The target is a DUF4262 domain-containing protein from Pseudomonadota.

Target sequence: MAISKEQRRENDERVKADIAEYGCHVISVFDPEGKEPTFSYSVGIQESCGAPEAIVIGVRPELGHAMINEYKDQVRRNGRFARGVLYSGFLEGFSIYVEPAKPSRLTEYTLGCDRHYKGKSYEVVQLIYPTTSGIWPWQAGASEWFKTNQRMLGRVRPNRP

Starting minibinder sequence: MKIRGVVTFNQGAKFTKEQIKKMFLDLESYQEALKKLAKELILSGLKEFSGDNFTIRIVEDDKDEY

Folding the sequences together gives this model.
């Protein structure tokens, strides 16, 4: 059963309020059947900060919430992230890449942004994390689970030719 | 038509450095917990559950925005 018109209106007001007070709203989506990876993404960072929205794939909602808010905070302090560069401050002891997502690969992901921006264009970056052993999804040592769990929405190898 | 779970936290909610590290060190365990929770909500007929700092909604993919 679809949500009511009133529920949709309440959700819209919640998004607007979060953007006004905190600079963004964060949505996490999971598959109740466990067939697709969980993903988390921001709504409103482009509006509030002039930087791309962020998506992270394959982490629990709490972690996605924390990583996306750290991205927003770093954008506010330091400006936009550069592709192919390792950044710290998200995961103690580890770095991440922040890479543009291809618009054609955002289908069925950032639907909350589609609603918020109502046909106006927006940019998205993916926050890409390694395993706890330092293995990236594109590396030969990555398990099939890890490659599937962290679906790449942009370049497969941000730092390799 | 697919069913999806949608989680939102109070935007002011914070997680400690220790909580973040623990969640990252145990990446593979979360899917089973979410599947169990979703089944409980669906079986109980609940479309929405709100905790202290979060809300979980069960939505239909082709009719709801998430």
């Amino acid at each position: 059963m679809a949500i009511s018109k009133e529920q949709r209106r309440e959700n819209d007001e919640r998004v607007k309020a979060d953007i006004a007070e905190y600079g963004c709203h964060v949505i996490s989506v999971f598959d109740p059947e466990g067939k697709e990876p969980t993903f988390s993404y921001s709504v409103g960072i482009q509006e509030s900060c002039g930087a791309p929205e962020a998506i992270v794939i394959g982490v629990r909602p709490e972690l996605g919430h924390a990583m996306i808010n750290e991205y927003k905070d770093q954008v506010r302090r330091n400006g936009r992230f550069a592709r192919g560069v390792l950044y710290s401050g998200f995961l103690e002891g580890f770095s991440i890449y922040v890479e543009p997502a291809k618009p054609s690969r955002l289908t069925e992901y950032t639907l909350g942004c589609d609603r918020h921006y109502k046909g106006k264009s927006y940019e998205v970056v993916q926050l890409i994390y390694p395993t706890t052993s330092g293995i990236w999804p594109w590396q030969a040592g990555a398990s099939e689970w890890f490659k599937t769990n962290q679906r790449m929405l942009g370049r497969v190898r941000p730092n390799r030719p | 038509m697919k069913i999806r779970g949608v989680v939102t936290f109070n935007q002011g909610a914070k997680f400690t450095k220790e909580q973040i590290k623990k969640m990252f060190l145990d990446l593979e365990s979360y899917q089973e917990a979410l599947k169990k929770l979703a089944k409980e909500l669906i079986l109980s007929g609940l479309k929405e559950f709100s905790g202290d700092n979060f809300t979980i909604r069960i939505v239909e993919d082709d009719k709801d925005e998430y």

All structures and binding outcomes described here are computed predictions, and none has been measured experimentally.

The first mutant carries F24Y and E65A, and its predicted affinity for the target improves. In the binder's first helix, Tyr24 keeps the contacts of phenylalanine with target Leu91, Phe94, Tyr129 and Thr132, leaves Leu63, and adds hydrogen bonds to the backbone of Pro130 and Thr131. In the binder's tail, Ala65 gives up a salt bridge to target Arg115. The new hydroxyl plausibly supplies the gain, although neither replacement is tested alone. Both are carried forward in the incumbent, the best design so far.

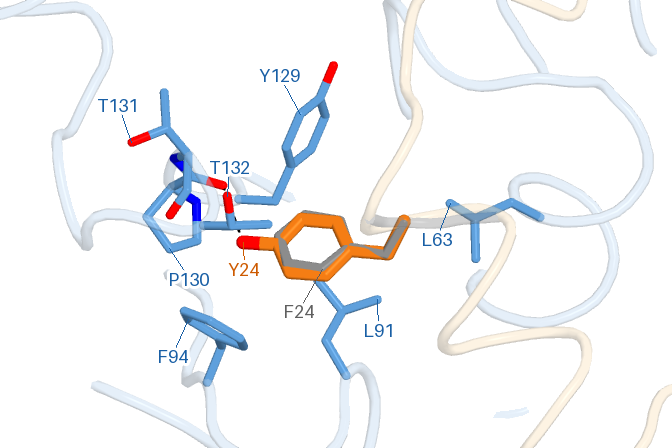
F24Y beside target Tyr129, Pro130 and Thr131, with the old side chain gray, the new one orange and target residues blue. Only one of the repeated predictions is pictured each time, with dashes for its possible hydrogen bonds; only those that persist from model to model count as bonds in the text.

The sequence containing Y24V and Y66R is predicted to bind more loosely than the incumbent. Val24 reaches only target Leu63, abandoning the aromatic neighbors and backbone hydrogen bonds of the tyrosine. The binder's terminal Arg66 trades hydrogen bonds with target Arg8 and Arg115 for contacts that include a salt bridge to Glu108. The loss of the ring at position 24 seems the likelier cost.

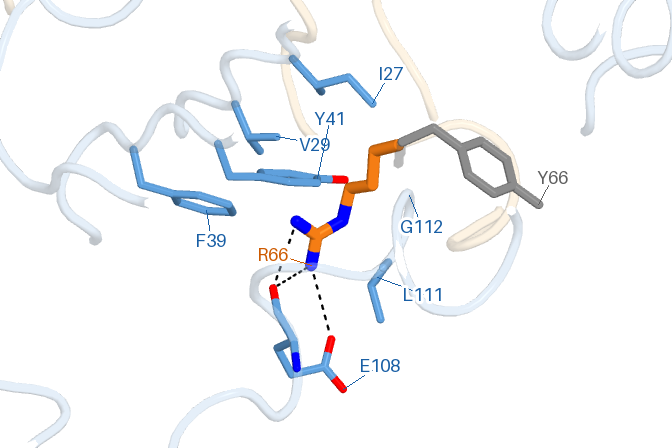
Y66R near target Val29, Tyr41, Glu108 and Leu111.

As a variant of the incumbent, K21R with D62I is modelled as about equally effective, and is not retained. Binder position 21 loses a marginal contact with target Glu92, while Ile62 only brushes target Glu108 and Leu111. Neither position contributes much in this structure, before or after.

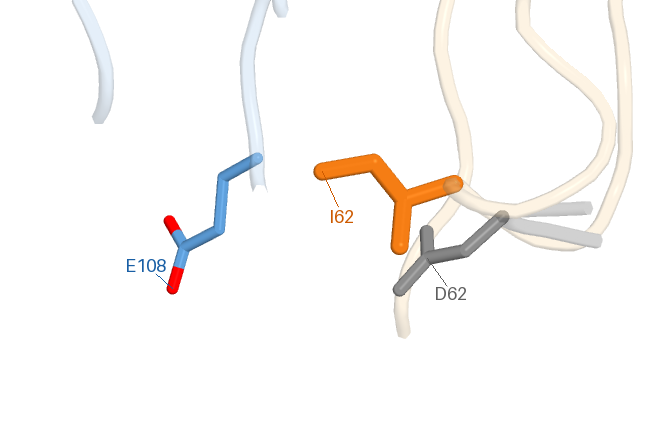
D62I beside target Glu108.

With V6I and E28I, predicted affinity worsens sharply. Ile6, on the binder's first strand, rests against target Val29, whereas valine only grazed nearby residues. In the second helix, Ile28 meets target Trp145 just as glutamate did. Binder Tyr30 and Lys35 lose contact with target Val59 and Glu33, respectively, but these small shifts hardly explain so large a decline.

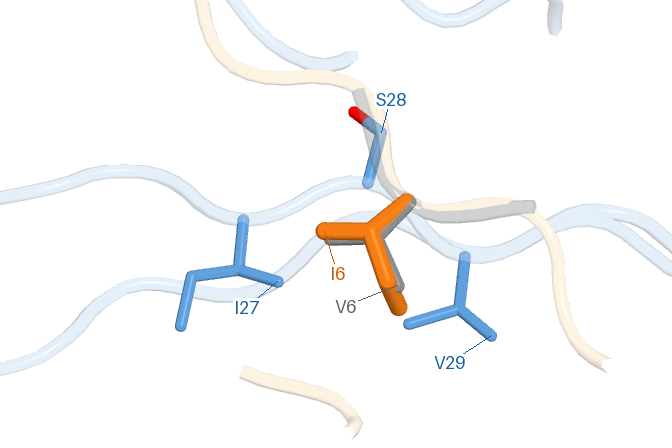
V6I alongside target Ile27, Ser28 and Val29.

The sequence containing I20A and A65Q is expected to bind more loosely. Shortening binder Ile20 removes the first helix's contact with target Ala66, while Gln65 gains contacts with target Val29 and Leu111. Added contact in the tail may be too little to offset lost hydrophobic surface on the helix.

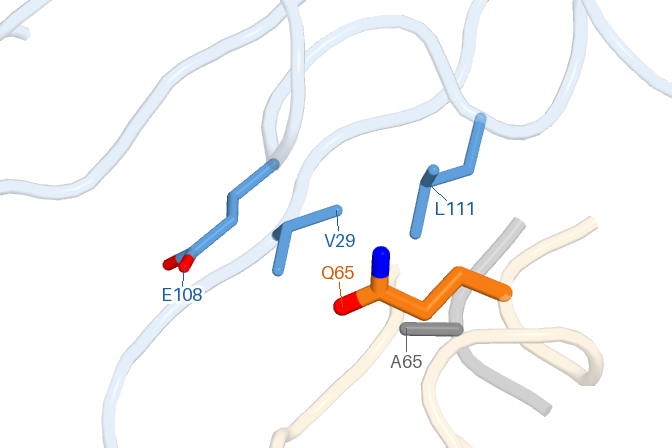
A65Q near target Val29, Glu108 and Leu111.

The mutant bearing I20V and K21T is predicted to be about as effective as the incumbent, which stays in place. Val20 lightly touches target Leu63, Ala66, Phe90 and Leu91, and Thr21 remains at the margin of target Glu92. Together with the alanine mutant, this suggests that position 20 tolerates some trimming if a branched hydrophobic side chain remains.

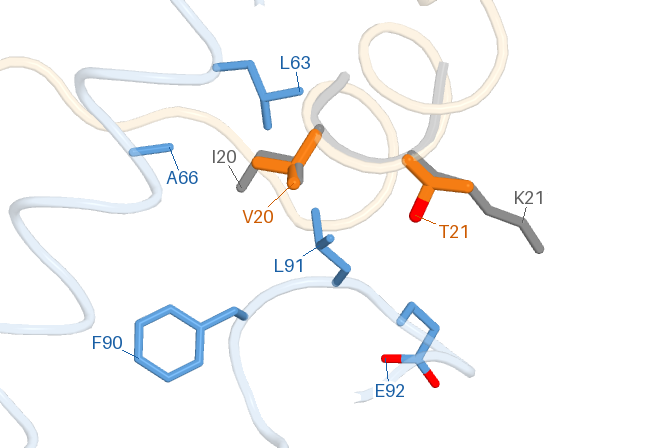
I20V and K21T near target Leu63, Ala66, Leu91 and Glu92.

With I3Y and L27W, computed affinity worsens. Binder Tyr3 lies against target Pro32, as isoleucine did. In the second helix, Trp27 keeps the leucine's contacts with target Tyr129 and Trp145 and adds Thr131 and Phe146. The contacts do not explain the decline, although the bulky indole may fit this site less comfortably.

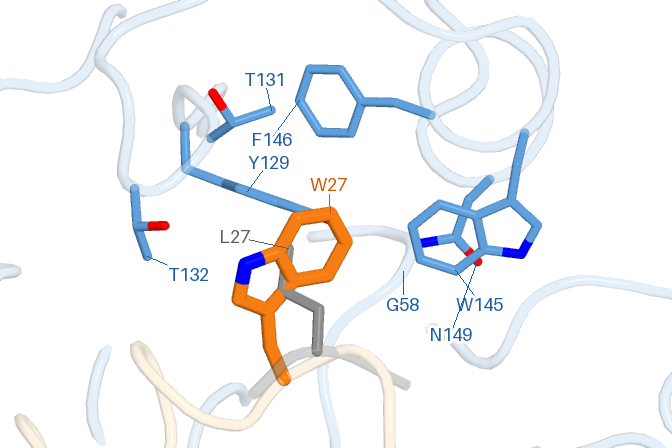
L27W among target Tyr129, Thr131, Trp145 and Phe146.

The sequence containing F15D and Y30W binds with essentially unchanged predicted tightness, and is set aside. Asp15, in the loop before the binder's first helix, largely loses the ring's contacts with target Glu62 and His65. Trp30 keeps target Thr38, Val59 and Arg60 as neighbors and adds Pro61. The effects may cancel, or both may be small.

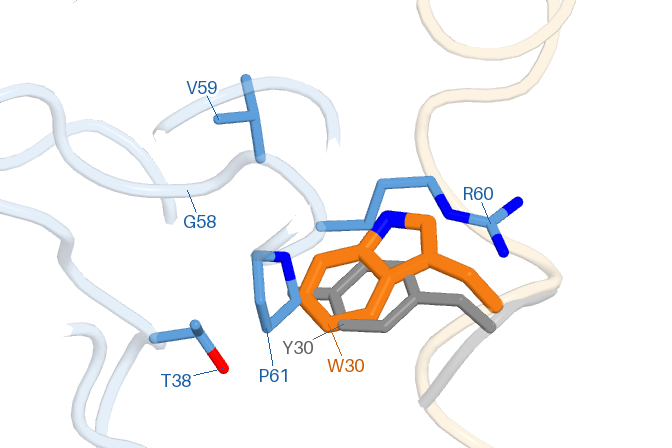
Y30W beside target Thr38, Val59, Arg60 and Pro61.

As a variant of the incumbent, G5I with L34R is a far weaker predicted binder. Ile5 preserves the first strand's backbone hydrogen bond to target Phe30 but places a side chain against that residue, and binder Val7 loses its contact there. In the second helix, Arg34 leaves target Pro61 and hydrogen bonds to the backbone of Glu36. Either crowding or a new charge beside the hydrophobic Phe30 ring could be responsible.

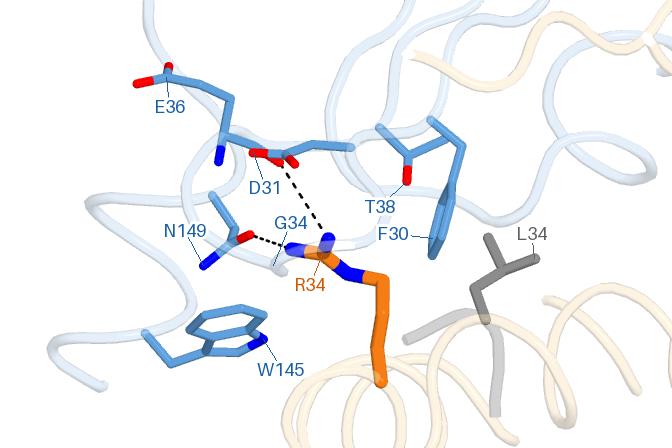
L34R near target Phe30 and Glu36, with the old binder superimposed on the new pose.

With A13N and E28L, modelled affinity falls steeply. Asn13, in a binder loop, gains a hydrogen bond from its backbone to target His65, and Leu28 still meets target Trp145. Both mutants that make binder Glu28 hydrophobic fare badly, which suggests a preference for glutamate that its contacts do not explain.

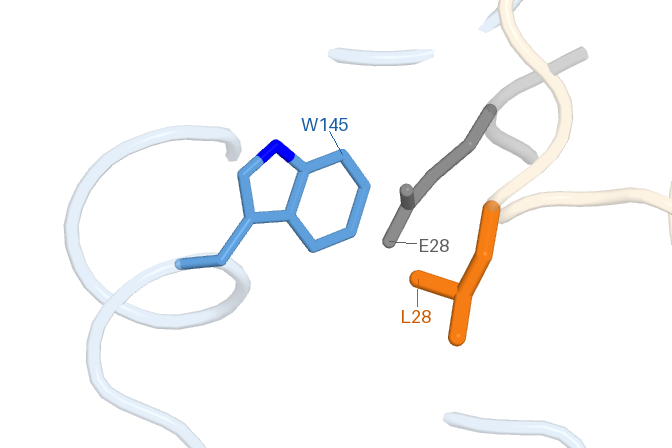
E28L beside target Trp145.

The sequence containing Y24I and Y66T is predicted to bind much more loosely. Ile24 retains target Leu91 and Phe94 but loses Tyr129, Thr132 and the backbone hydrogen bonds. Thr66 touches target Gly112 in place of Arg8, Leu111 and Arg115. An aliphatic residue again appears a poor substitute for binder Tyr24, although both such mutants also remove Tyr66.

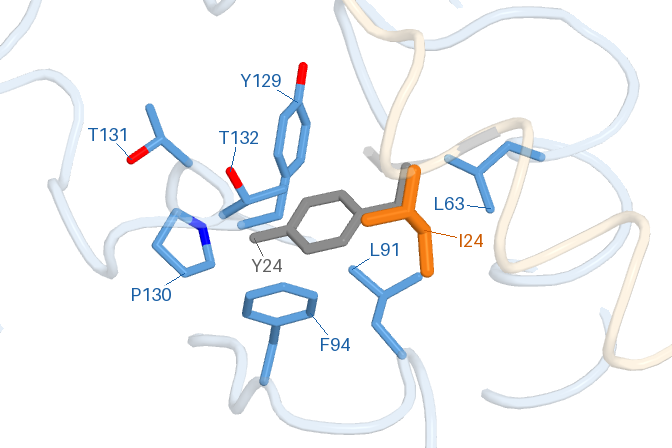
Y24I near target Leu91, Phe94, Tyr129 and Thr132.

The mutant combining G5A and Y24F is computed to be a weaker binder. Phe24 sits among the same hydrophobic target residues as at the start, but cannot hydrogen bond to Pro130 and Thr131. This supports a role for the tyrosine hydroxyl, with the reservation that Ala5 also puts a methyl group against target Phe30.

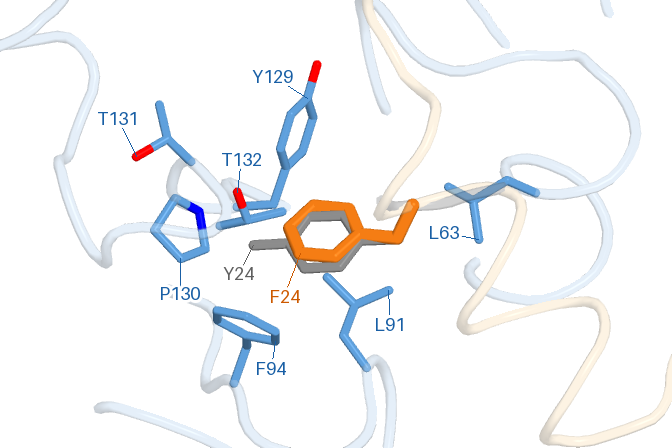
Y24F near target Phe94, Tyr129, Pro130 and Thr131.

With L34F and D62I, predicted affinity improves. Phe34 keeps the leucine's contacts with target Phe30 and Pro61 and extends to Arg60, while Ile62 now rests against target Glu108. An aromatic ring suits a surface made of phenylalanine, proline and the long arginine side chain, and removing Asp62 may ease repulsion near Glu108. Because D62I made little difference alongside K21R, Phe34 is the likelier contributor, though it is not isolated. Both replacements join the incumbent.

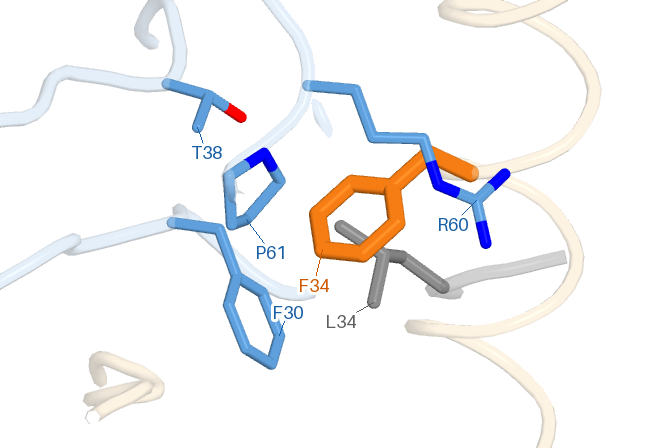
L34F among target Phe30, Arg60 and Pro61.

The sequence containing G5W and D64W is expected to bind more loosely than this new incumbent. Trp5 lies against target Phe30, and binder Val7 again loses its contact with that ring. In the tail, Trp64 gives up a salt bridge to target Arg8, gaining contact with Ala2 and a backbone hydrogen bond to target Ile3. Either loss could account for the result.

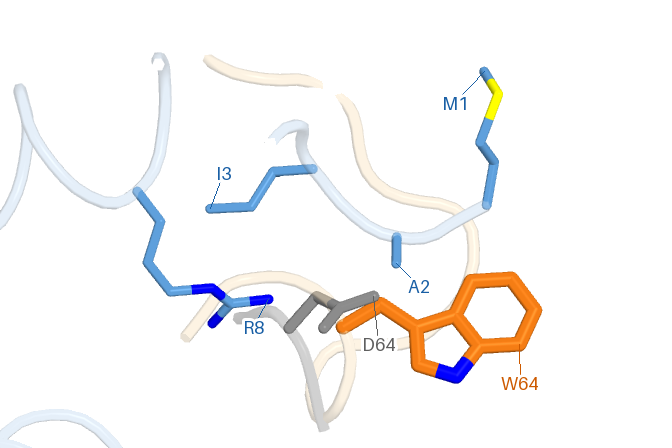
D64W near target Ala2, Ile3 and Arg8.

As a variant of the incumbent, Q31Y with K35D is predicted to be about equally effective, and is not adopted. In the second helix, Tyr31 keeps the glutamine's contacts with target Val59, Trp145 and Asn149, but hydrogen bonds to the backbone of Thr38 instead of Gly58 and Arg60. Asp35 loses contact with target Gly34. One polar arrangement seems to substitute for another.

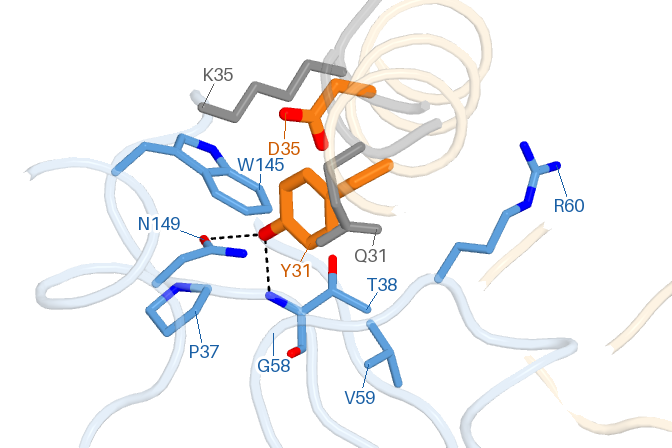
Q31Y and K35D near target Thr38, Gly58, Trp145 and Asn149.

With G5Y and N10Q, computed affinity worsens greatly. Binder position 10 stays peripheral, whereas Tyr5 presses against target Phe30 and Pro32. Binder Val7 once more loses Phe30, and binder Lys2 loses a salt bridge to target Glu108. Alanine, isoleucine, tryptophan and tyrosine at position 5 all accompany a decline, suggesting that even a small side chain is unwelcome there, although each comes with a second replacement.

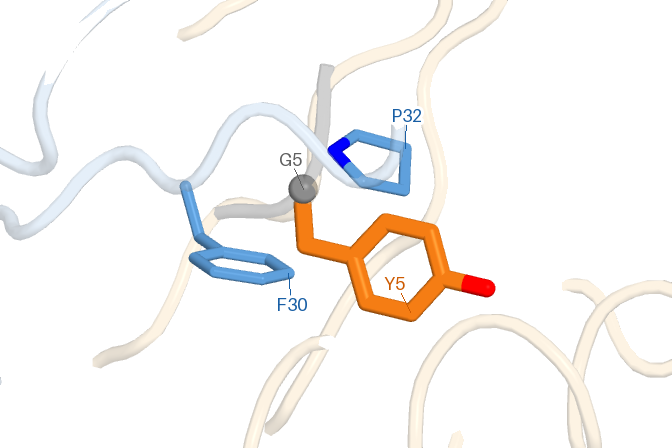
G5Y beside target Phe30 and Pro32.

The sequence containing K2G and A38G is modelled as binding more loosely. Gly2 cannot form the salt bridge to target Glu108, and Gly38 lacks the methyl group that rested on target Phe30. Glycine may also destabilize the binder's second helix, and these possible costs cannot be separated.

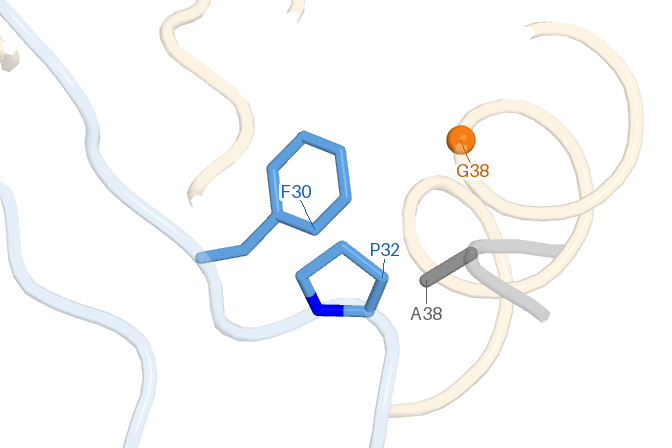
A38G near target Phe30 and Pro32.

The mutant pairing I3Y with A13N is predicted to be about as effective as the incumbent, which is kept. Binder Tyr3 maintains the contact with target Pro32, and Asn13, like alanine, only grazes target His65. Their apparent neutrality points to L27W and E28L as the liabilities in the earlier pairings, although the incumbent has since changed.

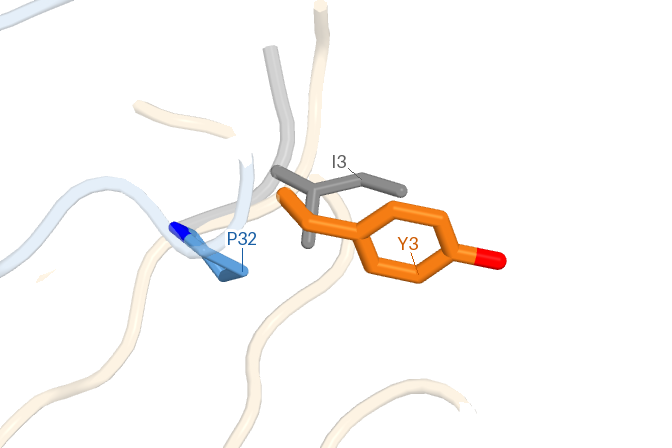
I3Y beside target Pro32.

With G12I and M23H, predicted affinity worsens. Ile12 makes fuller contact with target Tyr22 than the loop glycine did. In the first helix, His23 keeps target Leu63, loses Glu62 and hydrogen bonds to Arg60. The new contacts may fail to compensate for lost loop flexibility, or for exchanging a pliable hydrophobic methionine for a polar ring.

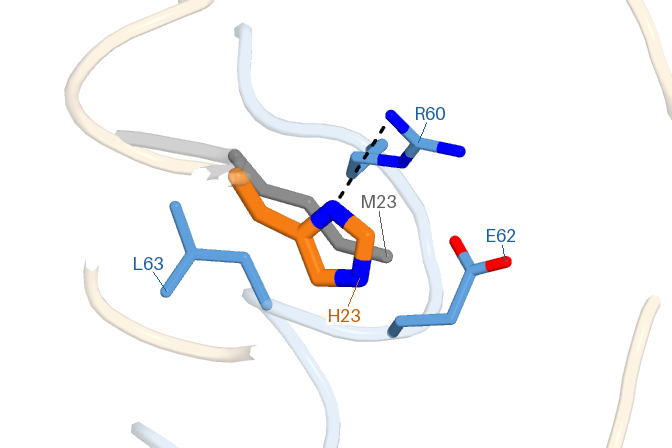
M23H near target Arg60, Glu62 and Leu63.

The best design overall therefore carries F24Y, L34F, D62I and E65A. It is predicted to bind far better than the starting design, and its interface is modelled with confidence.

Final sequence: MKIRGVVTFNQGAKFTKEQIKKMYLDLESYQEAFKKLAKELILSGLKEFSGDNFTIRIVEDIKDAY

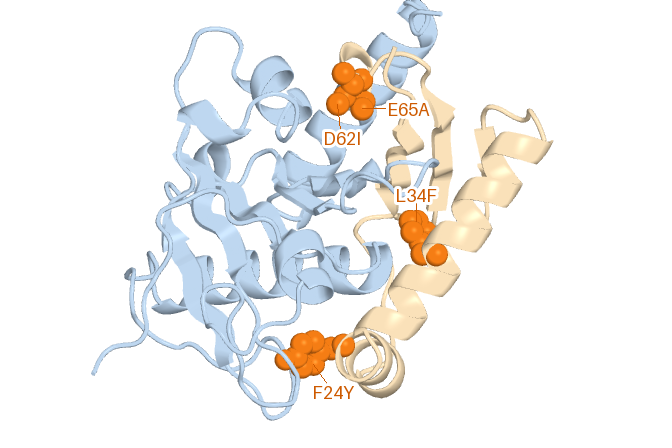
The whole final complex, with the target pale blue, the binder pale orange and side chains that differ from the start as orange spheres.

The predictions favor a binder whose first strand pairs with the backbone of target Ser28 and Phe30 through Val7 and Gly5, with Phe34 and Ala38 helping to enclose the Phe30 ring. At the patch formed by target Leu91, Phe94 and Tyr129, they favor tyrosine at binder position 24, which combines an aromatic surface with hydrogen bonds to the neighboring target backbone. Around these sites, the preferred binder has moderately sized hydrophobic residues at 20, 23 and 27, glutamate at 28 and a hydrogen-bonding side chain at 31. It also keeps Tyr66 against target Leu111 and Arg115, and the salt bridges from Lys2 to target Glu108 and from Asp64 to target Arg8.

The predictions disfavor adding a side chain at binder position 5, and likewise aliphatic residues at 24 or 28, alanine at 20, tryptophan at 27 and arginine at 34. These preferences are inferred from paired replacements, but together they suggest that matching the local shape and polarity of this target matters more than simply adding contacts.